The binder, an antibody Fv, covers a largely helical surface of a bacterial KTSC domain-containing protein, along with nearby loops and a little of one strand. This surface mixes hydrophobic and aromatic side chains with charged ones.

Target sequence: MRRRAVESESIASIGYDASRNELEIEFRQNGSVYRYFGVSPEVYIEFMAAESKGTYLNQVFKPREHRYIVVREGGQR

Starting Fv: VH: QVQLVQSGAEVKKPGASVKVSCKASGYTDDVDLMHWVRQAPGQGLEWMGRIWVEHGVTKYAPRLQDRVTMTRDTSTSTVYMELSSLRSEDTAVYYCAREILSRGLSEDVWGQGTTVTVSS VL: DVVMTQSPLSLPVTLGQPASISCKSSQSLLSSYGEERLNWFQQRPGQSPRRLIYKASNRASGVPDRFSGSGSGTDFTLKISRVEAEDVGVYYCMQDLQFPYTFGQGTRLEIK

The predicted pose of the binder on its target:
């Protein structure tokens, strides 16, 4: 899944796979990568349009409680 | 500079379909949304829908969703809007508008408009 | 659908003087993540529309600083600090919080 770099203190990059409705977030602090399931294209578009990615993550995305897996563990990247 | 060039004016009879093209010049790695907006003579603007150009994912205005189809051809950088079962109230100028989402900023470029006339 | 109501619908202004256009929405345009999802567009005679303002108060690229947007919730204002001849046209507010996106009915600005 291709991720695009974003300007955020907490998020390094965000990616989306439209064929699977999957979204990936790379976290800046420790380089972990989470893959979220059941994410609509509209959510990804809205996320990428948000001025504050951190605010969108905490106020919109996390409350949606998407199932996820950790595709890269935090620590050394 | 990015430009959008639309196909030429069309005259149609009620019940026909029209397919308007919108060709983009220029490249982007950002999220690229093509909107379609129409304007009836002497009237305001009506949003018809959008297509996410990279993936072909669409969202249509509910009032039009049974009659509108938006597609793209990534090899020619062209987006199409097809409106079926035309009525006289579909007489309008049809605009494509490209919205590029980059770092929280929104840039948009509009095509020149395509006049579609529906008359018997 | 969110209804967008503009006033005035016709706005004659003396060249060099300020102009102010109101837009009211039938529902709050504040997103759950703190953005006012209100845009302003300008359409000059015989031309395609162009975006002037996004997220209520941000000027789009290339828009002169005499244009400013303000407001929150359901009440929004576009101001032109000093009207120039090139500002003649129709101004539309538009919400992009909910589908379908909807425009106000337009305000026609003229030089008197």
């Amino acid at each position: 899944m291709r991720r695009r770099a974003v300007e955020s203190e907490s998020i390094a990059s965000i990616g989306y796979d439209a064929s699977r409705n999957e979204l990936e977030i790379e976290f800046r602090q420790n380089g972990s990568v989470y893959r979220y399931f059941g994410v609509s294209p509209e959510v990804y578009i809205e996320f990428m349009a948000a001025e504050s990615k951190g605010t969108y993550l905490n106020q919109v995305f996390k409350p949606r409680e998407h199932r996820y897996i950790v595709v890269r563990e935090g620590g050394q990247r | 500079q990015v430009q959008l060039v639309q196909s030429g004016a069309e005259v149609k009879k009620p019940g026909a379909s029209v397919k308007v093209s919108c060709k983009a010049s220029g490249y982007t790695d950002d999220v690229d949304l093509m909107h379609w907006v129409r304007q009836a003579p002497g009237q305001g603007l009506e949003w018809m829908g959008r297509i996410w150009v990279e993936h072909g994912v669409t969202k249509y205005a509910p009032r039009l969703q049974d009659r509108v189809t938006m597609t793209r051809d990534t090899s020619t950088s062209t987006v199409y809007m097809e409106l079926s079962s035309l009525r006289s109230e579909d007489t309008a100028v049809y605009y494509c508008a490209r919205e590029i989402l980059s770092r929280g900023l929104s840039e948009d470029v509009w095509g020149q408009g395509t006049t579609v006339t529906v008359s018997s | 659908d969110v209804v967008m109501t503009q006033s005035p619908l016709s706005l004659p202004v003396t060249l060099g003087q300020p102009a102010s256009i109101s837009c009211k929405s039938s529902q709050s345009l504040l997103s759950s993540y703190g953005e006012e999802r209100l845009n302003w567009f300008q359409q000059r005679p015989g031309q395609s529309p162009r975006r002037l303002i996004y997220k209520a108060s941000n000027r789009a690229s290339g828009v002169p600083d005499r244009f400013s947007g303000s407001g929150s919730g359901t009440d929004f204002t576009l101001k032109i600090s000093r009207v120039e001849a090139e500002d003649v046209g129709v101004y539309y507010c538009m919400q992009d919080l909910q589908f379908p996106y909807t425009f106000g009915q337009g305000t026609r600005l003229e030089i008197k």

Every structure and binding effect described here is computed, and none is measured. Binder residues carry H: for the heavy chain or L: for the light chain, while target residues have no prefix. Numbering runs sequentially along each chain. Each round mutates the best design so far, called the incumbent, and is judged against it.

## Round 1

Problem: Does the H:H55F variant, altered in CDR-H2, show enhanced predicted affinity over the starting design?

Solution: Yes, it is enhanced, and the variant becomes the incumbent. Phenylalanine rests on Ala18 as histidine does, and its less polar ring probably suits that small hydrophobic side chain better. Elsewhere, H:Val31 gains contact with Arg4, and H:Leu101 with Met48.

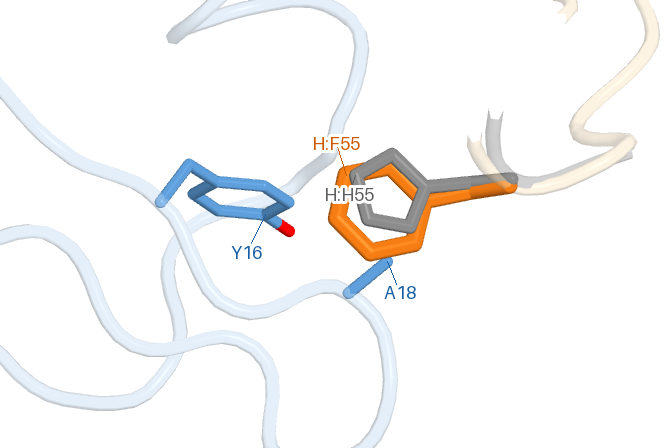
H:H55F is shown near Tyr16 and Ala18, with the old side chain gray, the new one orange and target residues blue. Only one of the repeated predictions is pictured each time, with dashes for its possible hydrogen bonds; a bond that most other predictions lack is treated as absent in the text.

## Round 2

Problem: H:E54R with H:L101W would impair recognition of the target. True?

Solution: True, predicted recognition is severely impaired. In the incumbent, H:Glu54 in CDR-H2 forms a salt bridge with Arg4, and H:Leu101 in CDR-H3 lies against Met48 and Ala49. The variant cannot be placed reliably. Repulsion between arginines and crowding by tryptophan are both plausible, but their effects cannot be separated.

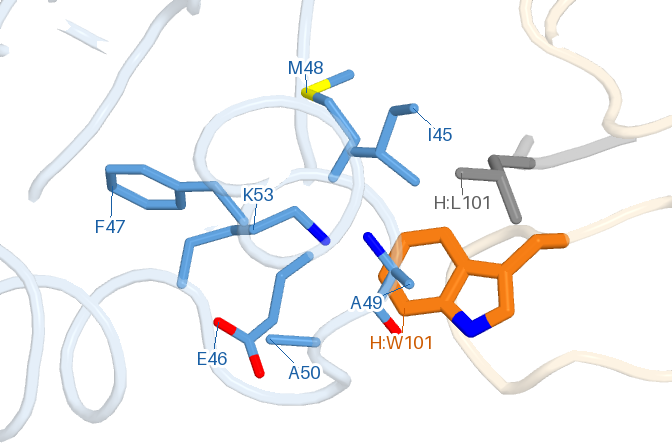
H:L101W is shown near Ile45, Met48 and Ala49, with the variant laid onto the earlier pose.

## Round 3

Problem: Do H:E54N and L:S32F together strengthen binding to the target?

Solution: No, predicted binding gets far weaker, and no dependable pose emerges. Asparagine lacks the charge that pairs H:Glu54 with Arg4. In CDR-L1, a bulky ring replaces L:Ser32, which only grazes Gln59 and Val60. Either mutation could be responsible.

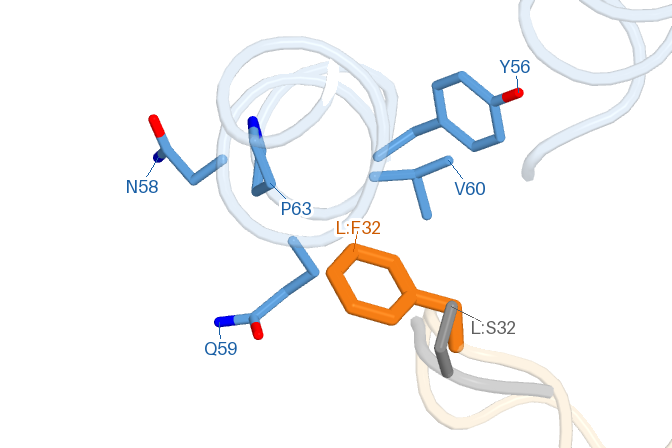
L:S32F appears near Tyr56, Gln59 and Val60, with the variant superimposed on the earlier pose.

## Round 4

Problem: If L:S32D were made, would binding suffer?

Solution: Yes, binding is predicted to suffer. Serine brushes Gln59 and Val60, whereas aspartate brushes only Val60. Packing is also lost between H:Val31 and Arg4, H:Leu101 and Met48, and L:Tyr33 and Glu46. A carboxylate may be poorly accommodated beside a valine when it gains no charged partner.

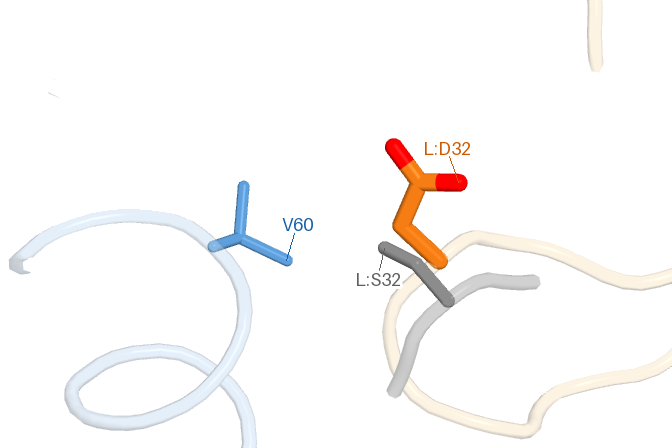
L:S32D is shown beside Val60.

## Round 5

Problem: Does the variant carrying H:V57Y and L:S32H show enhanced affinity over the incumbent?

Solution: No, computed affinity is diminished. In CDR-H2, tyrosine sits on Pro41 as valine does, while histidine keeps serine's marginal contact with Gln59 and Val60. The larger side chains find no new partners, and H:Val31 loses Arg4. These small differences do not clearly explain the decline.

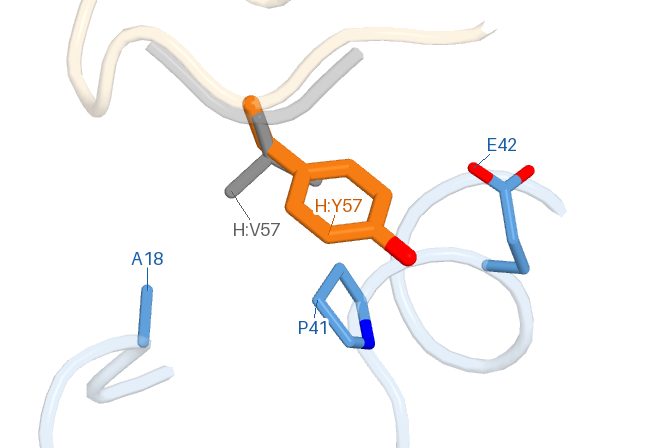
H:V57Y is shown with Ala18, Pro41 and Glu42.

## Round 6

Problem: H:L101H with L:Y33F would impair recognition. True?

Solution: True, modelled recognition is greatly impaired, and the variant's placement is uncertain. Histidine brings polarity to the spot where H:Leu101 meets the nonpolar Met48 and Ala49. L:Tyr33, in CDR-L1, nestles among Glu46, Ala50, Thr55, Tyr56 and Val60; phenylalanine keeps its ring but lacks the hydroxyl that can form hydrogen bonds. Either change might be costly.

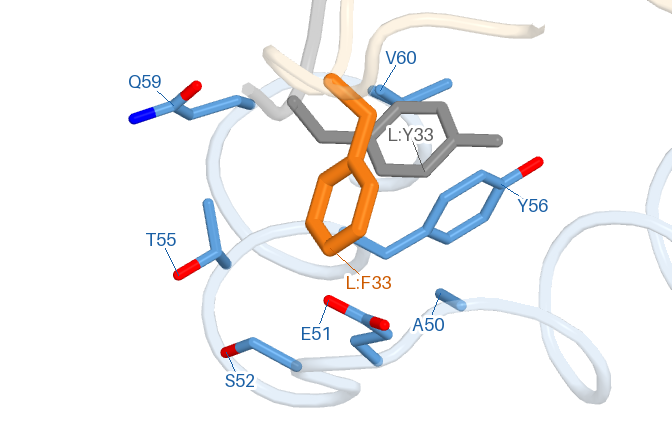
L:Y33F is shown among Ala50, Glu51, Ser52, Thr55, Tyr56 and Val60.

## Round 7

Problem: Does L:E36Q strengthen binding?

Solution: No, predicted binding stays about the same, and the incumbent remains. Neither glutamate nor glutamine at this CDR-L1 position makes a lasting contact with the target, which may be why removing the charge matters little.

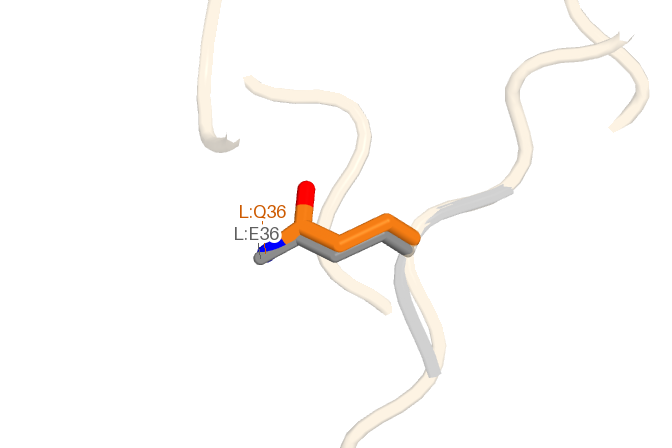
L:E36Q is shown with no target residue close enough to draw.

## Round 8

Problem: If H:D30N were made in CDR-H1, would binding suffer?

Solution: Yes, it is expected to suffer. H:Asp30 lightly touches Arg4, whereas asparagine has no persistent target contact. Because the two side chains are similar in size, a lost attraction to the positive arginine is a reasonable explanation. Opposite charges can attract without forming a close salt bridge.

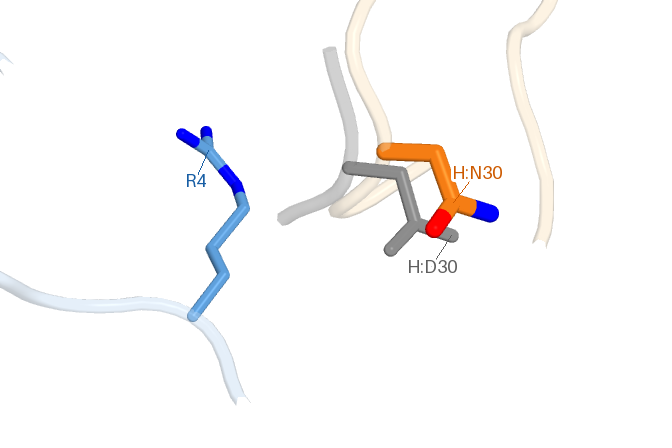
H:D30N is shown near Arg4.

## Round 9

Problem: Does the H:D29V variant show enhanced affinity?

Solution: No, predicted affinity is sharply diminished. The backbone hydrogen bond from this CDR-H1 position to Arg4 survives, but H:Val31 loses its packing against Arg4, and H:Leu101 loses Met48. The aspartate side chain therefore seems to matter, perhaps by offering negative charge near Arg4 and Arg2, its salt-bridge partner in the starting design.

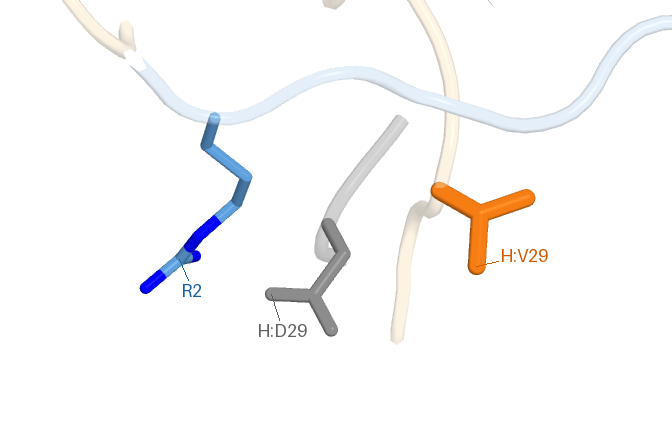
H:D29V is shown near Arg2.

## Round 10

Problem: H:W52L with H:D108N would impair recognition. True?

Solution: Not true; predicted recognition improves, and both mutations enter the incumbent. In CDR-H2, tryptophan spans Tyr16, Pro41, Tyr44 and Ile45, while leucine keeps only Tyr44 and Ile45. H:Phe55 now reaches Tyr16, possibly using the vacated space, although L:Tyr33 loses Glu46. Position H:108, in CDR-H3, has no stable target contact before or after, but an indirect contribution cannot be excluded.

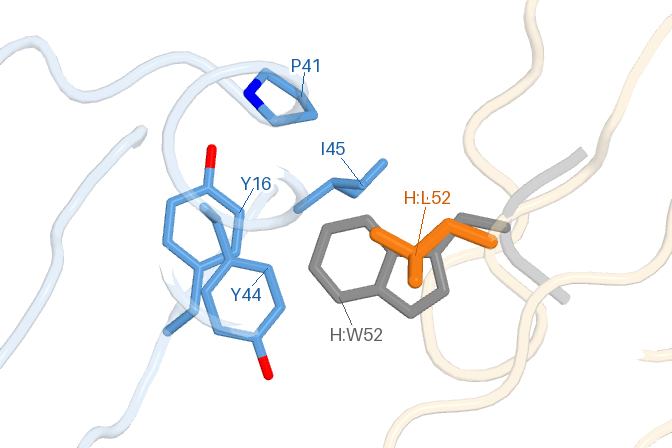
H:W52L is shown with Tyr16, Pro41, Tyr44 and Ile45.

## Round 11

Problem: Do H:V57F and L:E35N together strengthen binding?

Solution: No, computed binding gets much weaker, with no trustworthy pose. L:Glu35, in CDR-L1, lies near the like-charged Glu51, so neutralizing it could in principle relieve repulsion. Phenylalanine may be too large for the place H:Val57 occupies on Pro41, but neither mutation is tested alone.

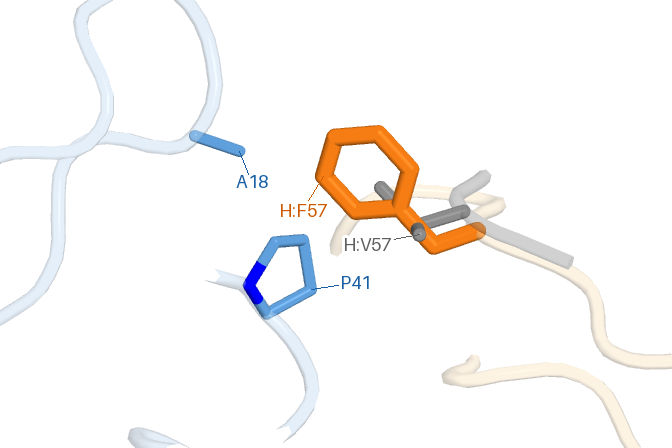
H:V57F is shown near Ala18 and Pro41.

## Round 12

Problem: If H:D29Y and H:V57L were made, would binding suffer?

Solution: Yes, modelled binding suffers. Tyrosine retains the backbone hydrogen bond to Arg4 but gives up the salt bridge that H:Asp29 makes with Arg2 in this incumbent. Leucine takes over valine's contact with Pro41, while H:Leu52 loses Tyr44. The missing charge is a likely contributor, in keeping with H:D29V, though the longer side chain at H:57 may also count.

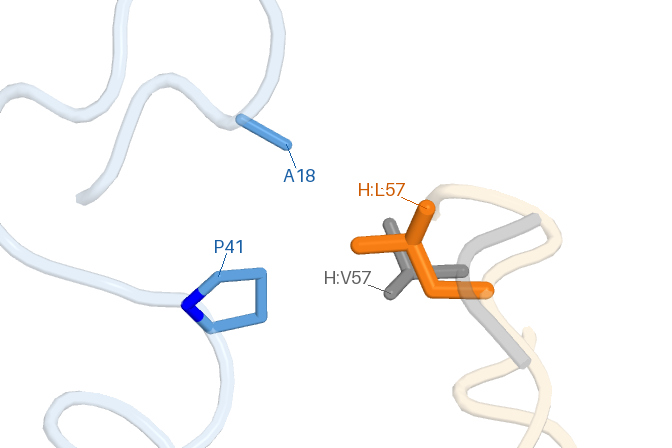
H:V57L is shown with Ala18 and Pro41.

## Round 13

Problem: Does combining H:E54W and H:K59D in CDR-H2 enhance affinity?

Solution: No, predicted affinity is greatly diminished. Tryptophan merely skims Arg4, where glutamate forms a salt bridge. The new aspartate loses lysine's slight contact with Glu42, which it may repel. H:Asp29 switches its salt bridge from Arg2 to Arg4, H:Val31 trades Arg4 for Ile45, H:Leu33 loses Ile45, and H:Phe55 gains Tyr44. This rearrangement apparently cannot offset the poorer charge matching.

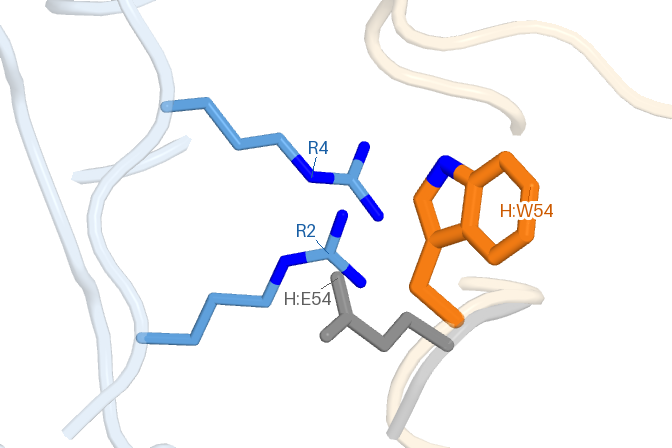
H:E54W is shown near Arg2 and Arg4.

## Round 14

Problem: H:R50Y with L:K55Y would impair recognition. True?

Solution: True, computed recognition is strongly impaired. In CDR-H2, tyrosine settles against Ile45, replacing arginine's faint contacts with Glu42 and Ile45. In CDR-L2, lysine's salt bridge with Glu51 gives way to packing on that residue and a hydrogen bond to the Ala49 backbone. Both mutations remove positive charge near a target glutamate, which probably costs more than the new contacts return.

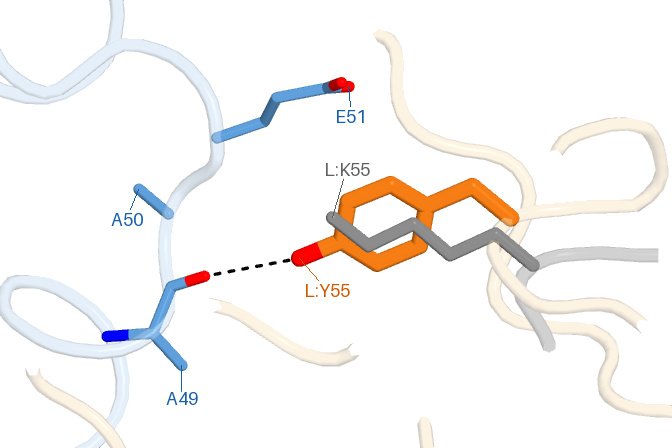
L:K55Y is shown beside Ala49, Ala50 and Glu51.

## Round 15

Problem: Does H:F55S strengthen binding?

Solution: No, predicted binding gets far weaker. Phenylalanine covers Tyr16 and Ala18, whereas serine scarcely reaches Ala18, and the binder shifts on the target. Together with round 1, this single mutation suggests that the position benefits from a large nonpolar side chain.

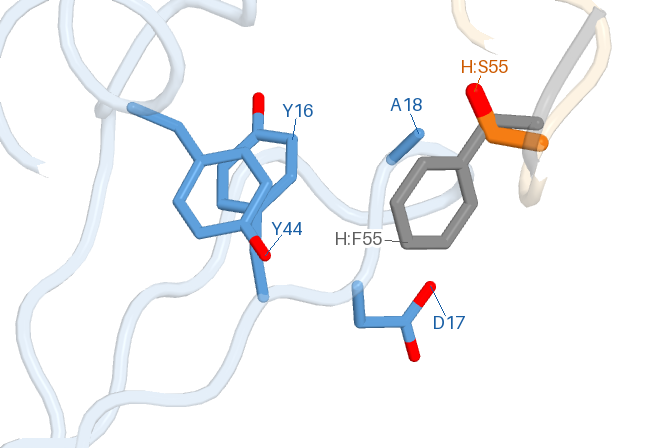
H:F55S is shown with Tyr16, Asp17, Ala18 and Tyr44.

## Round 16

Problem: If H:V53L and H:L105K were made, would binding suffer?

Solution: No, binding is predicted to improve, and this variant becomes the incumbent. Neither H:53 in CDR-H2 nor H:105 in CDR-H3 holds a consistent target contact before or after. Elsewhere, H:Glu54 gains a hydrogen bond to Tyr44, H:Phe55 packs against Tyr44, and H:Val31 exchanges Arg4 for Ile45. H:Asp29 loses its salt bridge with Arg2, and H:Leu101 loses contact with Ile45. The benefit looks indirect, perhaps through loop shape, and cannot be assigned to either mutation.

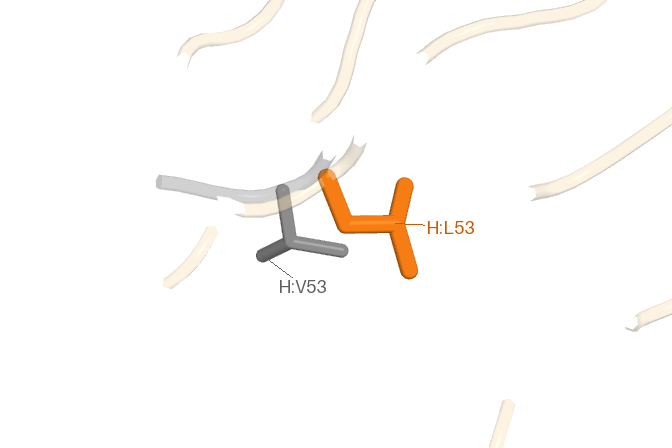
H:V53L is shown with no target residue near enough to include.

## Round 17

Problem: Does the variant carrying H:L52F and H:R103S show enhanced affinity?

Solution: No, modelled affinity is diminished. Phenylalanine keeps leucine's partners, Tyr44 and Ile45. In CDR-H3, serine replaces arginine's salt bridge to Glu7 with a hydrogen bond to Lys53 and a backbone-to-backbone one with Met48. H:Glu54 loses its bond to Tyr44, and L:Tyr33 loses both its bond to the Ser52 backbone and its packing against Thr55. The broken salt bridge may contribute, as may the extra bulk at H:52.

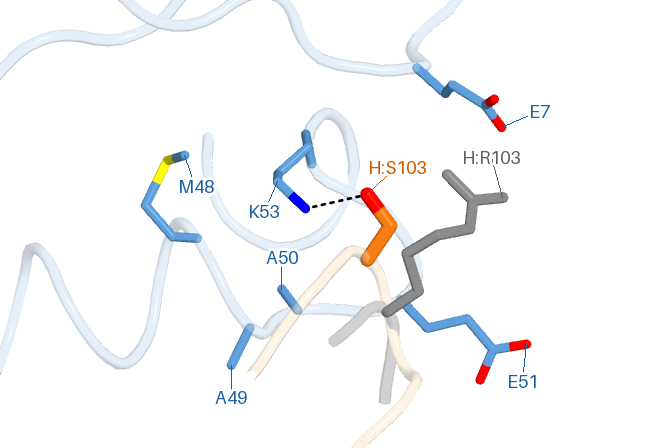
H:R103S is shown near Glu7, Met48 and Lys53.

## Round 18

Problem: H:R50Y with H:R103Y would impair recognition. True?

Solution: True, predicted recognition is severely impaired. In the incumbent, H:Arg50 forms a salt bridge with Glu42, and H:Arg103 with Glu7. In their place, H:Tyr50 leans on Ile45, and H:Tyr103 on Val6 and Glu7. H:Glu54 and H:Phe55 lose Tyr44, H:Val31 moves from Ile45 to Tyr44, and L:Glu35 bonds to the Glu51 backbone while approaching its negative charge. Aromatic packing again seems a poor substitute for charge pairing.

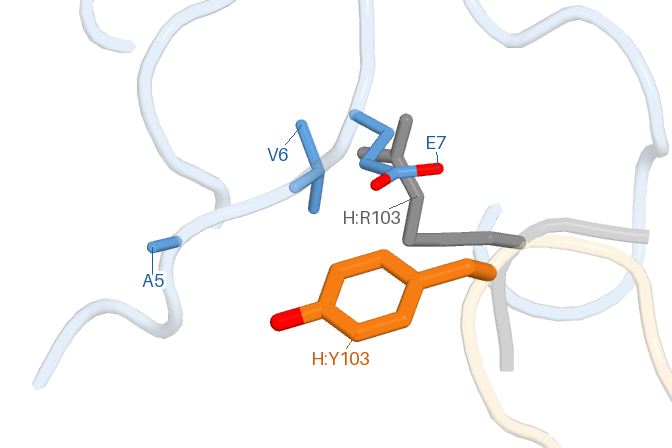
H:R103Y is shown near Ala5, Val6 and Glu7, with the old binder laid onto the new pose.

## What the predictions favor

The best design overall is the round 16 variant, which carries H:W52L, H:V53L, H:H55F, H:L105K and H:D108N. Its predicted binding is far better than that of the starting design, and its interface is modelled with confidence.

Final Fv: VH: QVQLVQSGAEVKKPGASVKVSCKASGYTDDVDLMHWVRQAPGQGLEWMGRILLEFGVTKYAPRLQDRVTMTRDTSTSTVYMELSSLRSEDTAVYYCAREILSRGKSENVWGQGTTVTVSS VL: DVVMTQSPLSLPVTLGQPASISCKSSQSLLSSYGEERLNWFQQRPGQSPRRLIYKASNRASGVPDRFSGSGSGTDFTLKISRVEAEDVGVYYCMQDLQFPYTFGQGTRLEIK

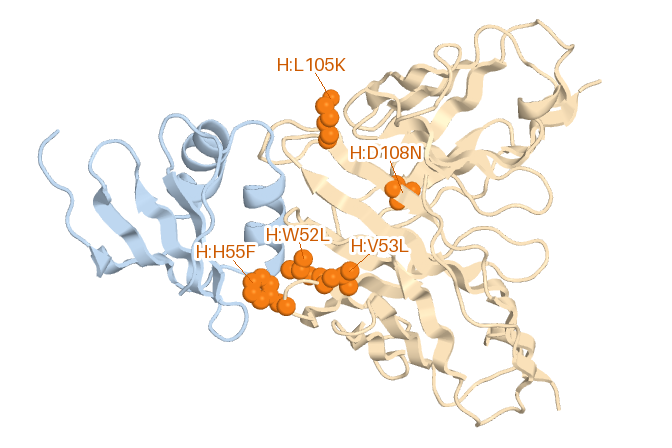
The whole final complex shows the target in pale blue, the binder in pale orange and the side chains that differ from the start as orange spheres.

The predictions favor a hydrophobic center. The clearest preference is for phenylalanine at H:55, covering Tyr16, Ala18 and Tyr44. Aliphatic side chains at H:Val31, H:Leu33, H:Leu52, H:Val57 and H:Leu101 line the helix from Pro41 to Ala49, and H:Gly104 adds a backbone hydrogen bond to Ala49. In the light chain, L:Phe99 rests on Glu42, while L:Tyr33 lies among Ala50, Thr55, Tyr56 and Val60 and bonds to the backbone of Glu51 and Ser52.

Around that center, they favor complementary charges: acidic H:Asp29, H:Asp30 and H:Glu54 toward Arg2 and Arg4, H:Arg50 toward Glu42, H:Arg103 toward Glu7, and possibly L:Lys55 toward Glu51. Loop positions that do not touch the target may also help to arrange these contacts.

They disfavor removing those charges, placing aspartate at L:32, or shrinking H:55 to serine. Larger residues at H:57 or L:32 and replacements of H:Leu101 or L:Tyr33 also look unfavorable. That evidence comes only from paired mutations, as does the evidence for H:Glu54 and the basic residues, so the role of each individual position is less certain.